# Notes on a helical minibinder against a DUF3016 domain-containing protein

The surface covered by this binder is part helix and part loop. One long helix supplies lysines, polar side chains and an isoleucine. A loop leading into that helix adds small polar residues, and a second loop, distant in sequence, brings an arginine. The target is a DUF3016 domain-containing protein from *Pseudoalteromonas*; the binder is a small helical protein of 69 residues.

Every structure and every binding outcome below was computed from models of the two proteins together, and none was measured. Each design altered the best sequence so far, called the parent sequence, and a substitution was kept only if the calculation favored it over that parent.

Target sequence: MKSLKLLTLVIGLSSVGIAQAGESTVKWQDFDNYRDVRAANQSPASFEKQITINFEKHFAKLAEKLPSGYKLNVEVADLDLAGAIEFSGAKKTRVIQPFHYPQIKLSYTVTNPQGEVVNHASEVLLKDRGYLDKIKRSTSRAFYYEKRLVTNWFNSKVLSNIS

Starting binder sequence: MESLKERALKKAKEIPGLPPEFIEELSDEDLRKILEADIEGYAKYAKGGDKSSKKQADRMIEFLKELLQ

On the target, the helical part of the site ran from A45 to K57, with N41, Q42 and S43 in the loop before it. S140, R141 and A142 formed the second loop, with K147 nearby. In the starting model, the binder's helix 3 lay along the first helix through D30, K33, I34, A37 and D38. Its helix 2 faced the second loop through E21, F22 and E25, and the loop before helix 2 added P16, G17 and L18.

## The P16 loop and the F22 contact

The first design carried P16L. P16 sat in the binder's loop against target residues N41 and Q42. The substitution gave a much poorer predicted binder, and the model no longer settled on a reliable placement. Leucine is also hydrophobic, so greasiness alone was probably not what mattered; proline's stiffness may have helped hold the loop.

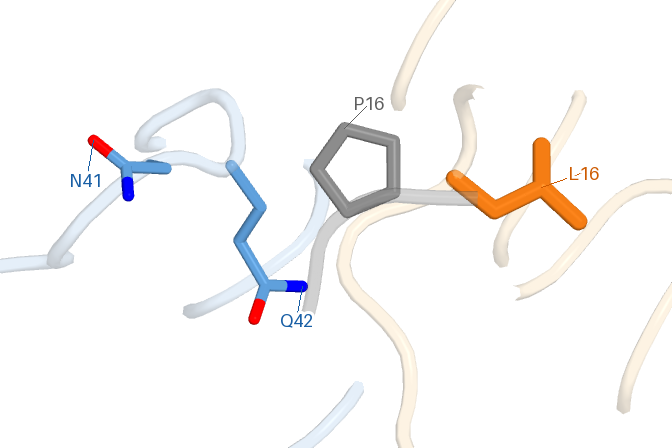
Close-up of P16L, with the old side chain in gray, the new one in orange and target residues N41 and Q42 in blue. Throughout, dashed lines are the polar contacts of just the one model drawn; the text follows the consensus of the predictions, so the two can differ.

Next came F22R, on helix 2, where the phenylalanine rested against target residues R141 and A142. The calculation strongly disfavored it, again without a dependable pose. Arginine removed the aromatic ring and brought a positive charge toward R141, a likely source of repulsion.

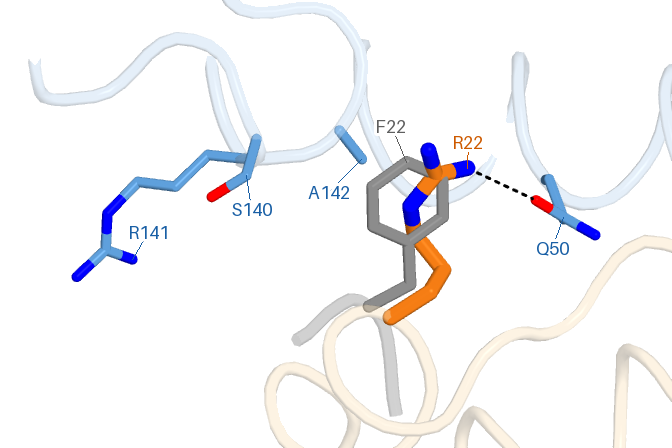
Close-up of F22R with target residues Q50, S140, R141 and A142.

## Helix 3 along the target's first helix

D38E lengthened an acidic side chain on helix 3. D38 hydrogen-bonded to target S43 and touched S46. This design was predicted to bind far more tightly, and E38 was carried forward into the parent sequence. E38 hydrogen-bonded to S43, to the backbone of S43 and to S46, while P16 lost its contact with N41. The longer side chain probably kept the acid's charge while reaching more partners.

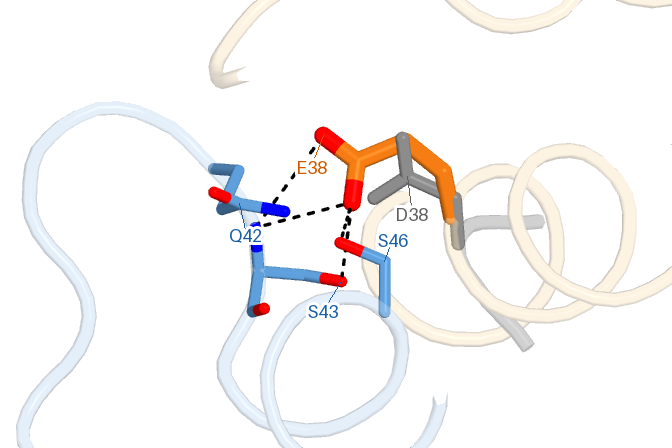
Close-up of D38E with target residues Q42, S43 and S46.

The I34Q design changed a hydrophobic residue on the same helix, one that lay against target residues K49, Q50 and I53. It was predicted to bind far worse than the parent sequence, and no trustworthy arrangement emerged. Glutamine is similar in length but polar, so the likely loss was hydrophobic contact, particularly with I53.

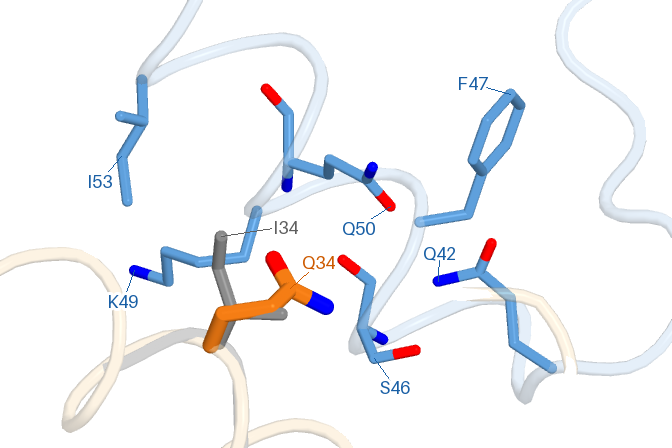
Close-up of I34Q, the variant laid onto the earlier design's pose, with target residues Q42, S46, F47, K49, Q50 and I53.

## The loops on either side of helix 2

G17Q placed a long side chain where there had been none. In the parent sequence, G17 used its backbone to hydrogen-bond to target Q50. The substitution was predicted to be very harmful, and the binder's position became uncertain. Glycine is the smallest residue and the most flexible, so the added bulk may have disturbed the loop that offered this bond.

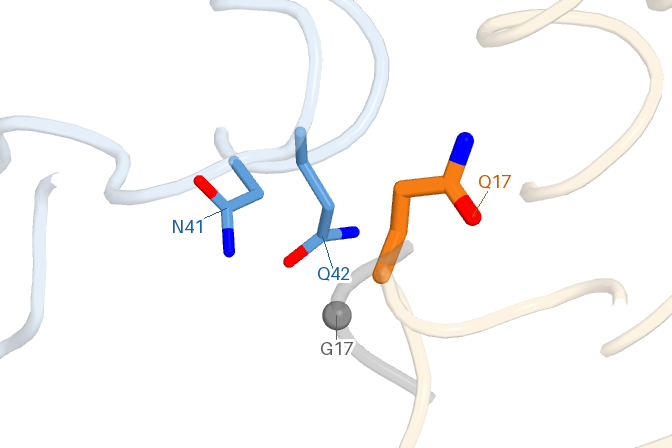
Close-up of G17Q with target residues N41 and Q42.

L26I exchanged one hydrophobic residue for another of equal size in the loop after helix 2. L26 made only slight contact with target residues I53 and K57. Even so, the design was a far poorer predicted binder, with no convincing pose. Contacts this light do not explain so large a loss.

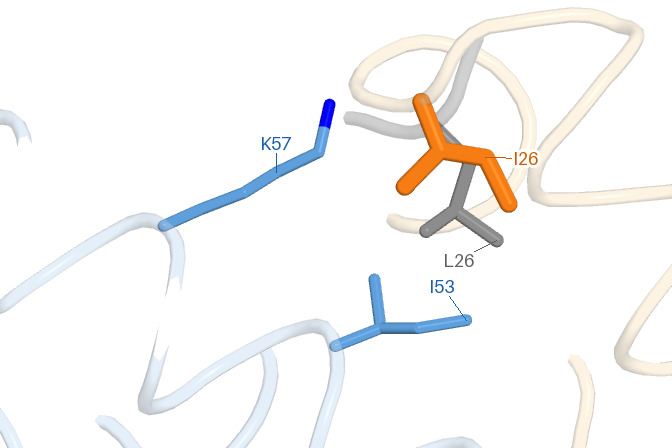
Close-up of L26I with target residues I53 and K57.

## Helix 2 facing the second loop

E21Q removed a negative charge from helix 2 while nearly preserving the side chain's size. E21 lay against target S140. The calculation neither favored nor disfavored the change to any clear degree, so the parent sequence kept E21. Q21 touched S140 as before, which suggests that the charge contributed little here.

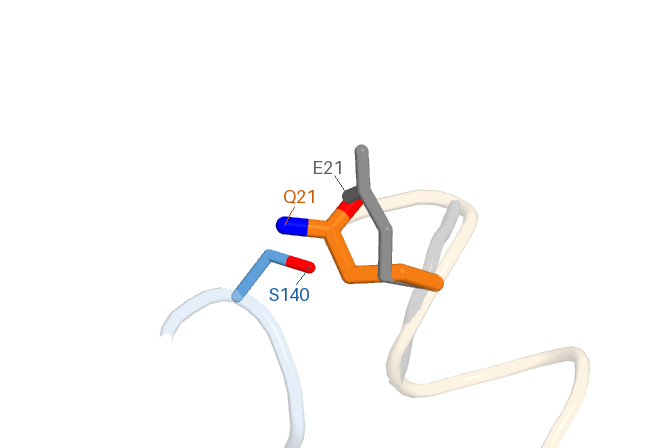
Close-up of E21Q with target residue S140.

F22M returned to the phenylalanine, which in the current parent sequence touched target A142. Methionine is hydrophobic too, but flexible and without a ring. The design was predicted to bind far more weakly, although M22 kept the contact with A142. The listed contact therefore does not account for the result; loss of the aromatic ring is a plausible reason, and would fit F22R as well.

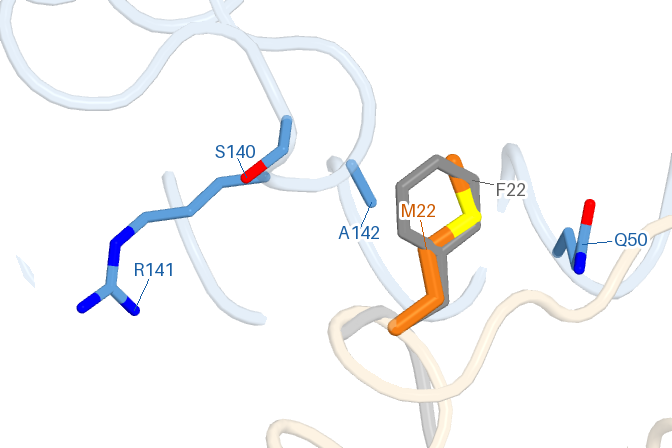
Close-up of F22M with target residues Q50, S140, R141 and A142.

## The E38, E25 and L18 contacts

E38Q tested the charge of the glutamate that hydrogen-bonded to S43 and S46 on the target. Glutamine has nearly the same size but is neutral. This was a poorer predicted binder, by a plain margin. Q38 still touched S46 but lost the hydrogen bonds, while the backbone of I34 gained one to S46. The negative charge probably strengthened the original bonds.

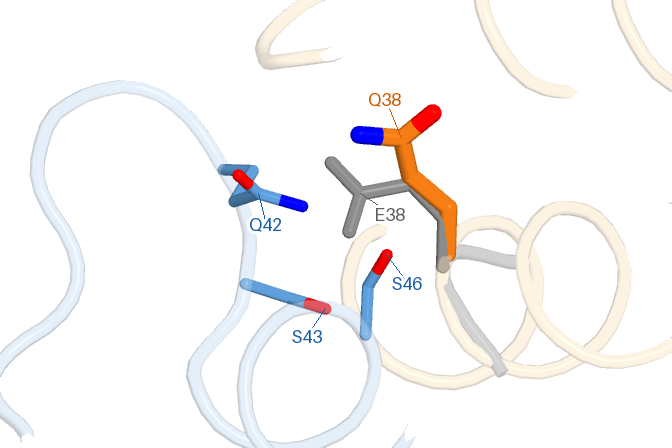
Close-up of E38Q with target residues Q42, S43 and S46.

E25K reversed a charge on helix 2. E25 formed a salt bridge with target R141 and hydrogen-bonded to the backbone of A142. The calculation disfavored the substitution heavily, and no firm pose remained. A lysine facing R141 would be expected to repel it instead of pairing with it.

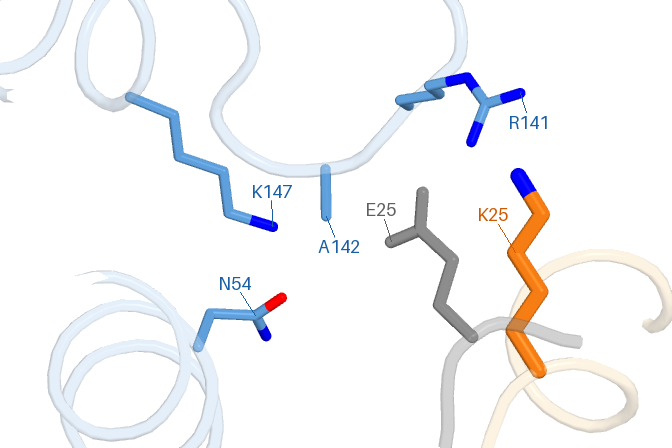
Close-up of E25K with target residues N54, R141, A142 and K147.

At the same position, E25S replaced the acid with a short, neutral side chain. It too was predicted to be very harmful, and the complex could not be placed with confidence. Serine cannot form a salt bridge with R141, so losing the negative charge may have been costly even without adding a positive one.

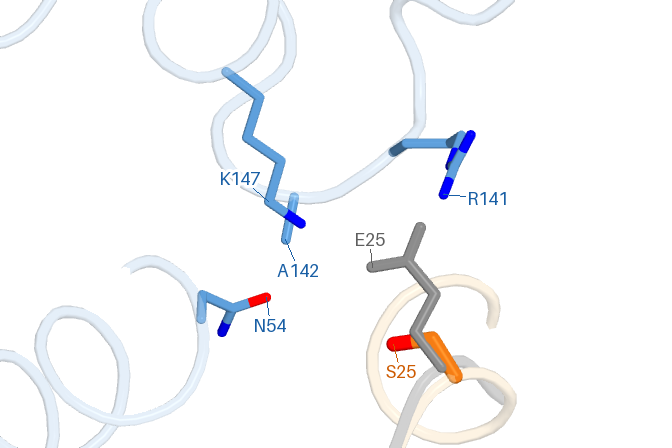
Close-up of E25S, the variant laid onto the earlier design's pose, with target residues N54, R141, A142 and K147.

L18K put a charged side chain in the loop before helix 2, where L18 lightly met target Q50. Predicted binding became far worse, with no dependable model of the complex. Lysine gave up leucine's hydrophobic character, but so light a contact cannot by itself explain the size of the drop.

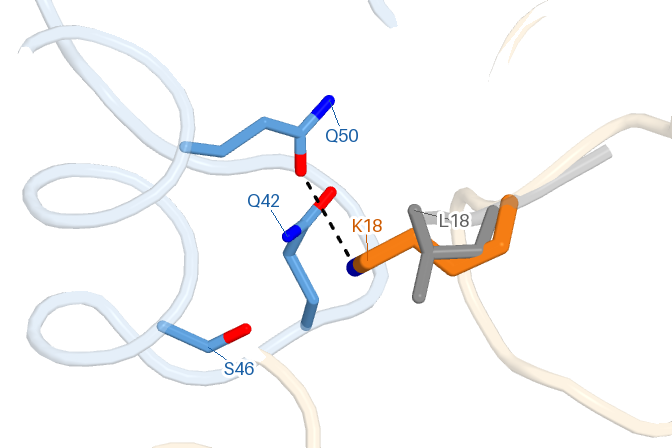
Close-up of L18K with target residues Q42, S46 and Q50.

E38M kept a long side chain on helix 3 but removed its acidic group, which had been bonded to S43 and S46. The design was predicted to bind far more weakly than the parent sequence. M38 touched S46 without hydrogen bonds, while the backbone of E25 gained one to K57. Methionine is a poor match for these serines, probably because it lacks the polar group they had bonded to.

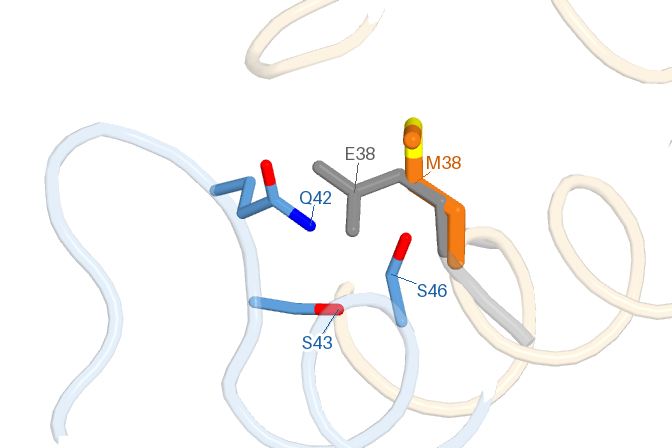
Close-up of E38M with target residues Q42, S43 and S46.

## Around K57, K49 and R141

D30E lengthened another acid on helix 3. D30 touched target I53 and formed a salt bridge with K57. The substitution was favored by the calculation, by a plain margin, and E30 joined E38 in the parent sequence. E30 kept the salt bridge and the contact with I53 and also lay against K57; the backbone of E25 gained a hydrogen bond to K57. The extra length probably let the acid meet the lysine more fully.

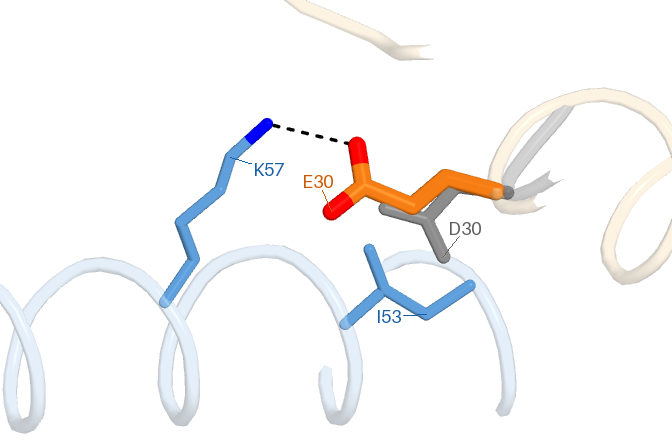
Close-up of D30E with target residues I53 and K57.

A37S added a small polar group to helix 3, where A37 rested against target K49. It was a much poorer predicted binder. S37 touched S46 instead of K49. The lost contact may have contributed, though so small a change in the contacts hardly explains so large an effect.

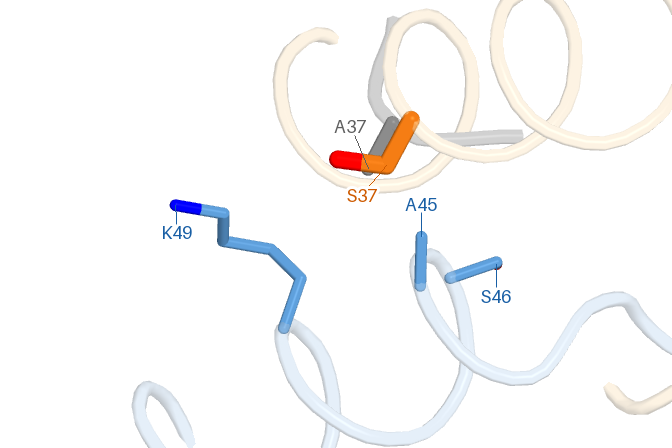
Close-up of A37S with target residues A45, S46 and K49.

E30Y replaced the acid paired with K57 by a large aromatic residue. This design was predicted to bind far worse, and its placement was unreliable. Tyrosine is bulkier and carries no negative charge for K57, so the missing salt bridge is a reasonable explanation.

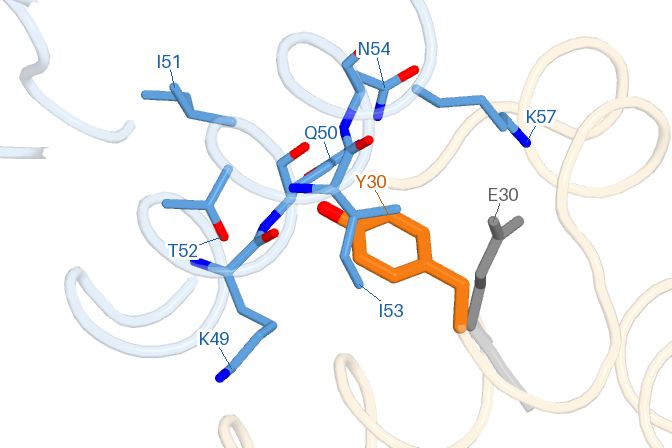
Close-up of E30Y, the variant laid onto the earlier design's pose, with target residues K49, Q50, I51, T52, I53, N54 and K57.

E25R brought a positive charge to the position that bridged to R141, bonded to the backbone of A142 and, through its own backbone, bonded to K57. The calculation strongly disfavored it, and again no pose could be trusted. Like charges at R25 and R141 would be expected to repel.

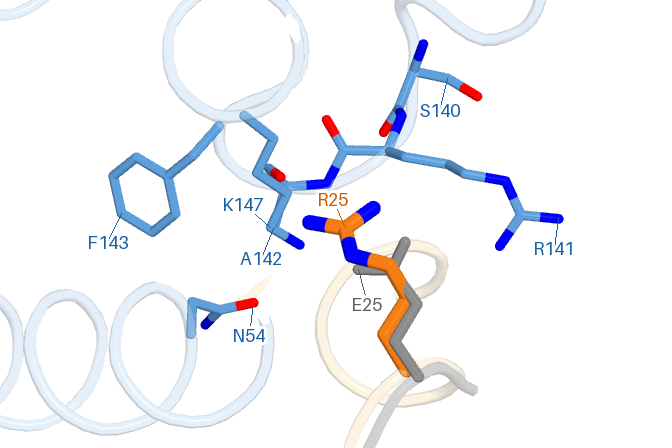
Close-up of E25R, the variant laid onto the earlier design's pose, with target residues N54, S140, R141, A142, F143 and K147.

The best design overall was the starting sequence with D30E/D38E, predicted to bind far better than the start and modeled with a confident interface.

Final binder sequence: MESLKERALKKAKEIPGLPPEFIEELSDEELRKILEAEIEGYAKYAKGGDKSSKKQADRMIEFLKELLQ

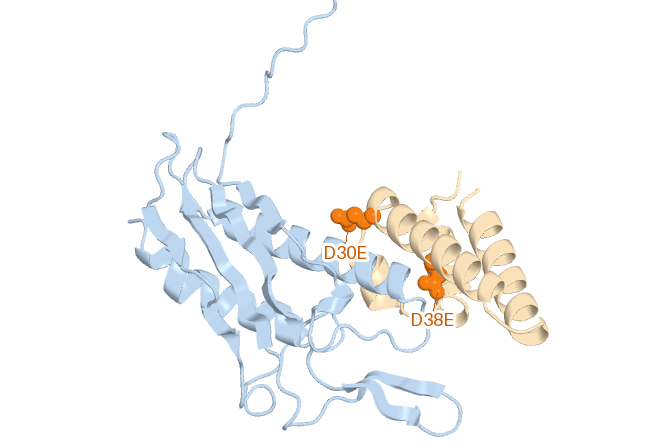
The whole final complex, target in pale blue and binder in pale orange, with the side chains that differ from the start as orange spheres.

## What this target wants from a binder

The predictions favor acidic side chains at three binder positions. Glutamate was preferred to aspartate at 38, facing S43 and S46, and at 30, facing K57. At 25, glutamate suited R141, while lysine, arginine and serine were all strongly disfavored. Neutral replacements at 38 and 30 also lost ground, so charge and reach both appear to matter there.

Between these acids, the predictions favor hydrophobic I34 against K49, Q50 and I53, and aromatic F22 beside R141 and A142. Small A37 was preferred to serine near K49. In the loops, P16, G17, L18 and L26 each outperformed the one replacement tried, but the contacts leave the reasons at 18 and 26 open. Position 21 looked tolerant, at least of glutamine.

The computed results advise against positive charge facing R141, polar substitution at I34, and bulk at G17. They also caution that a surviving contact is not enough: M22 still touched A142, and M38 still touched S46, yet both designs were predicted to bind far more weakly.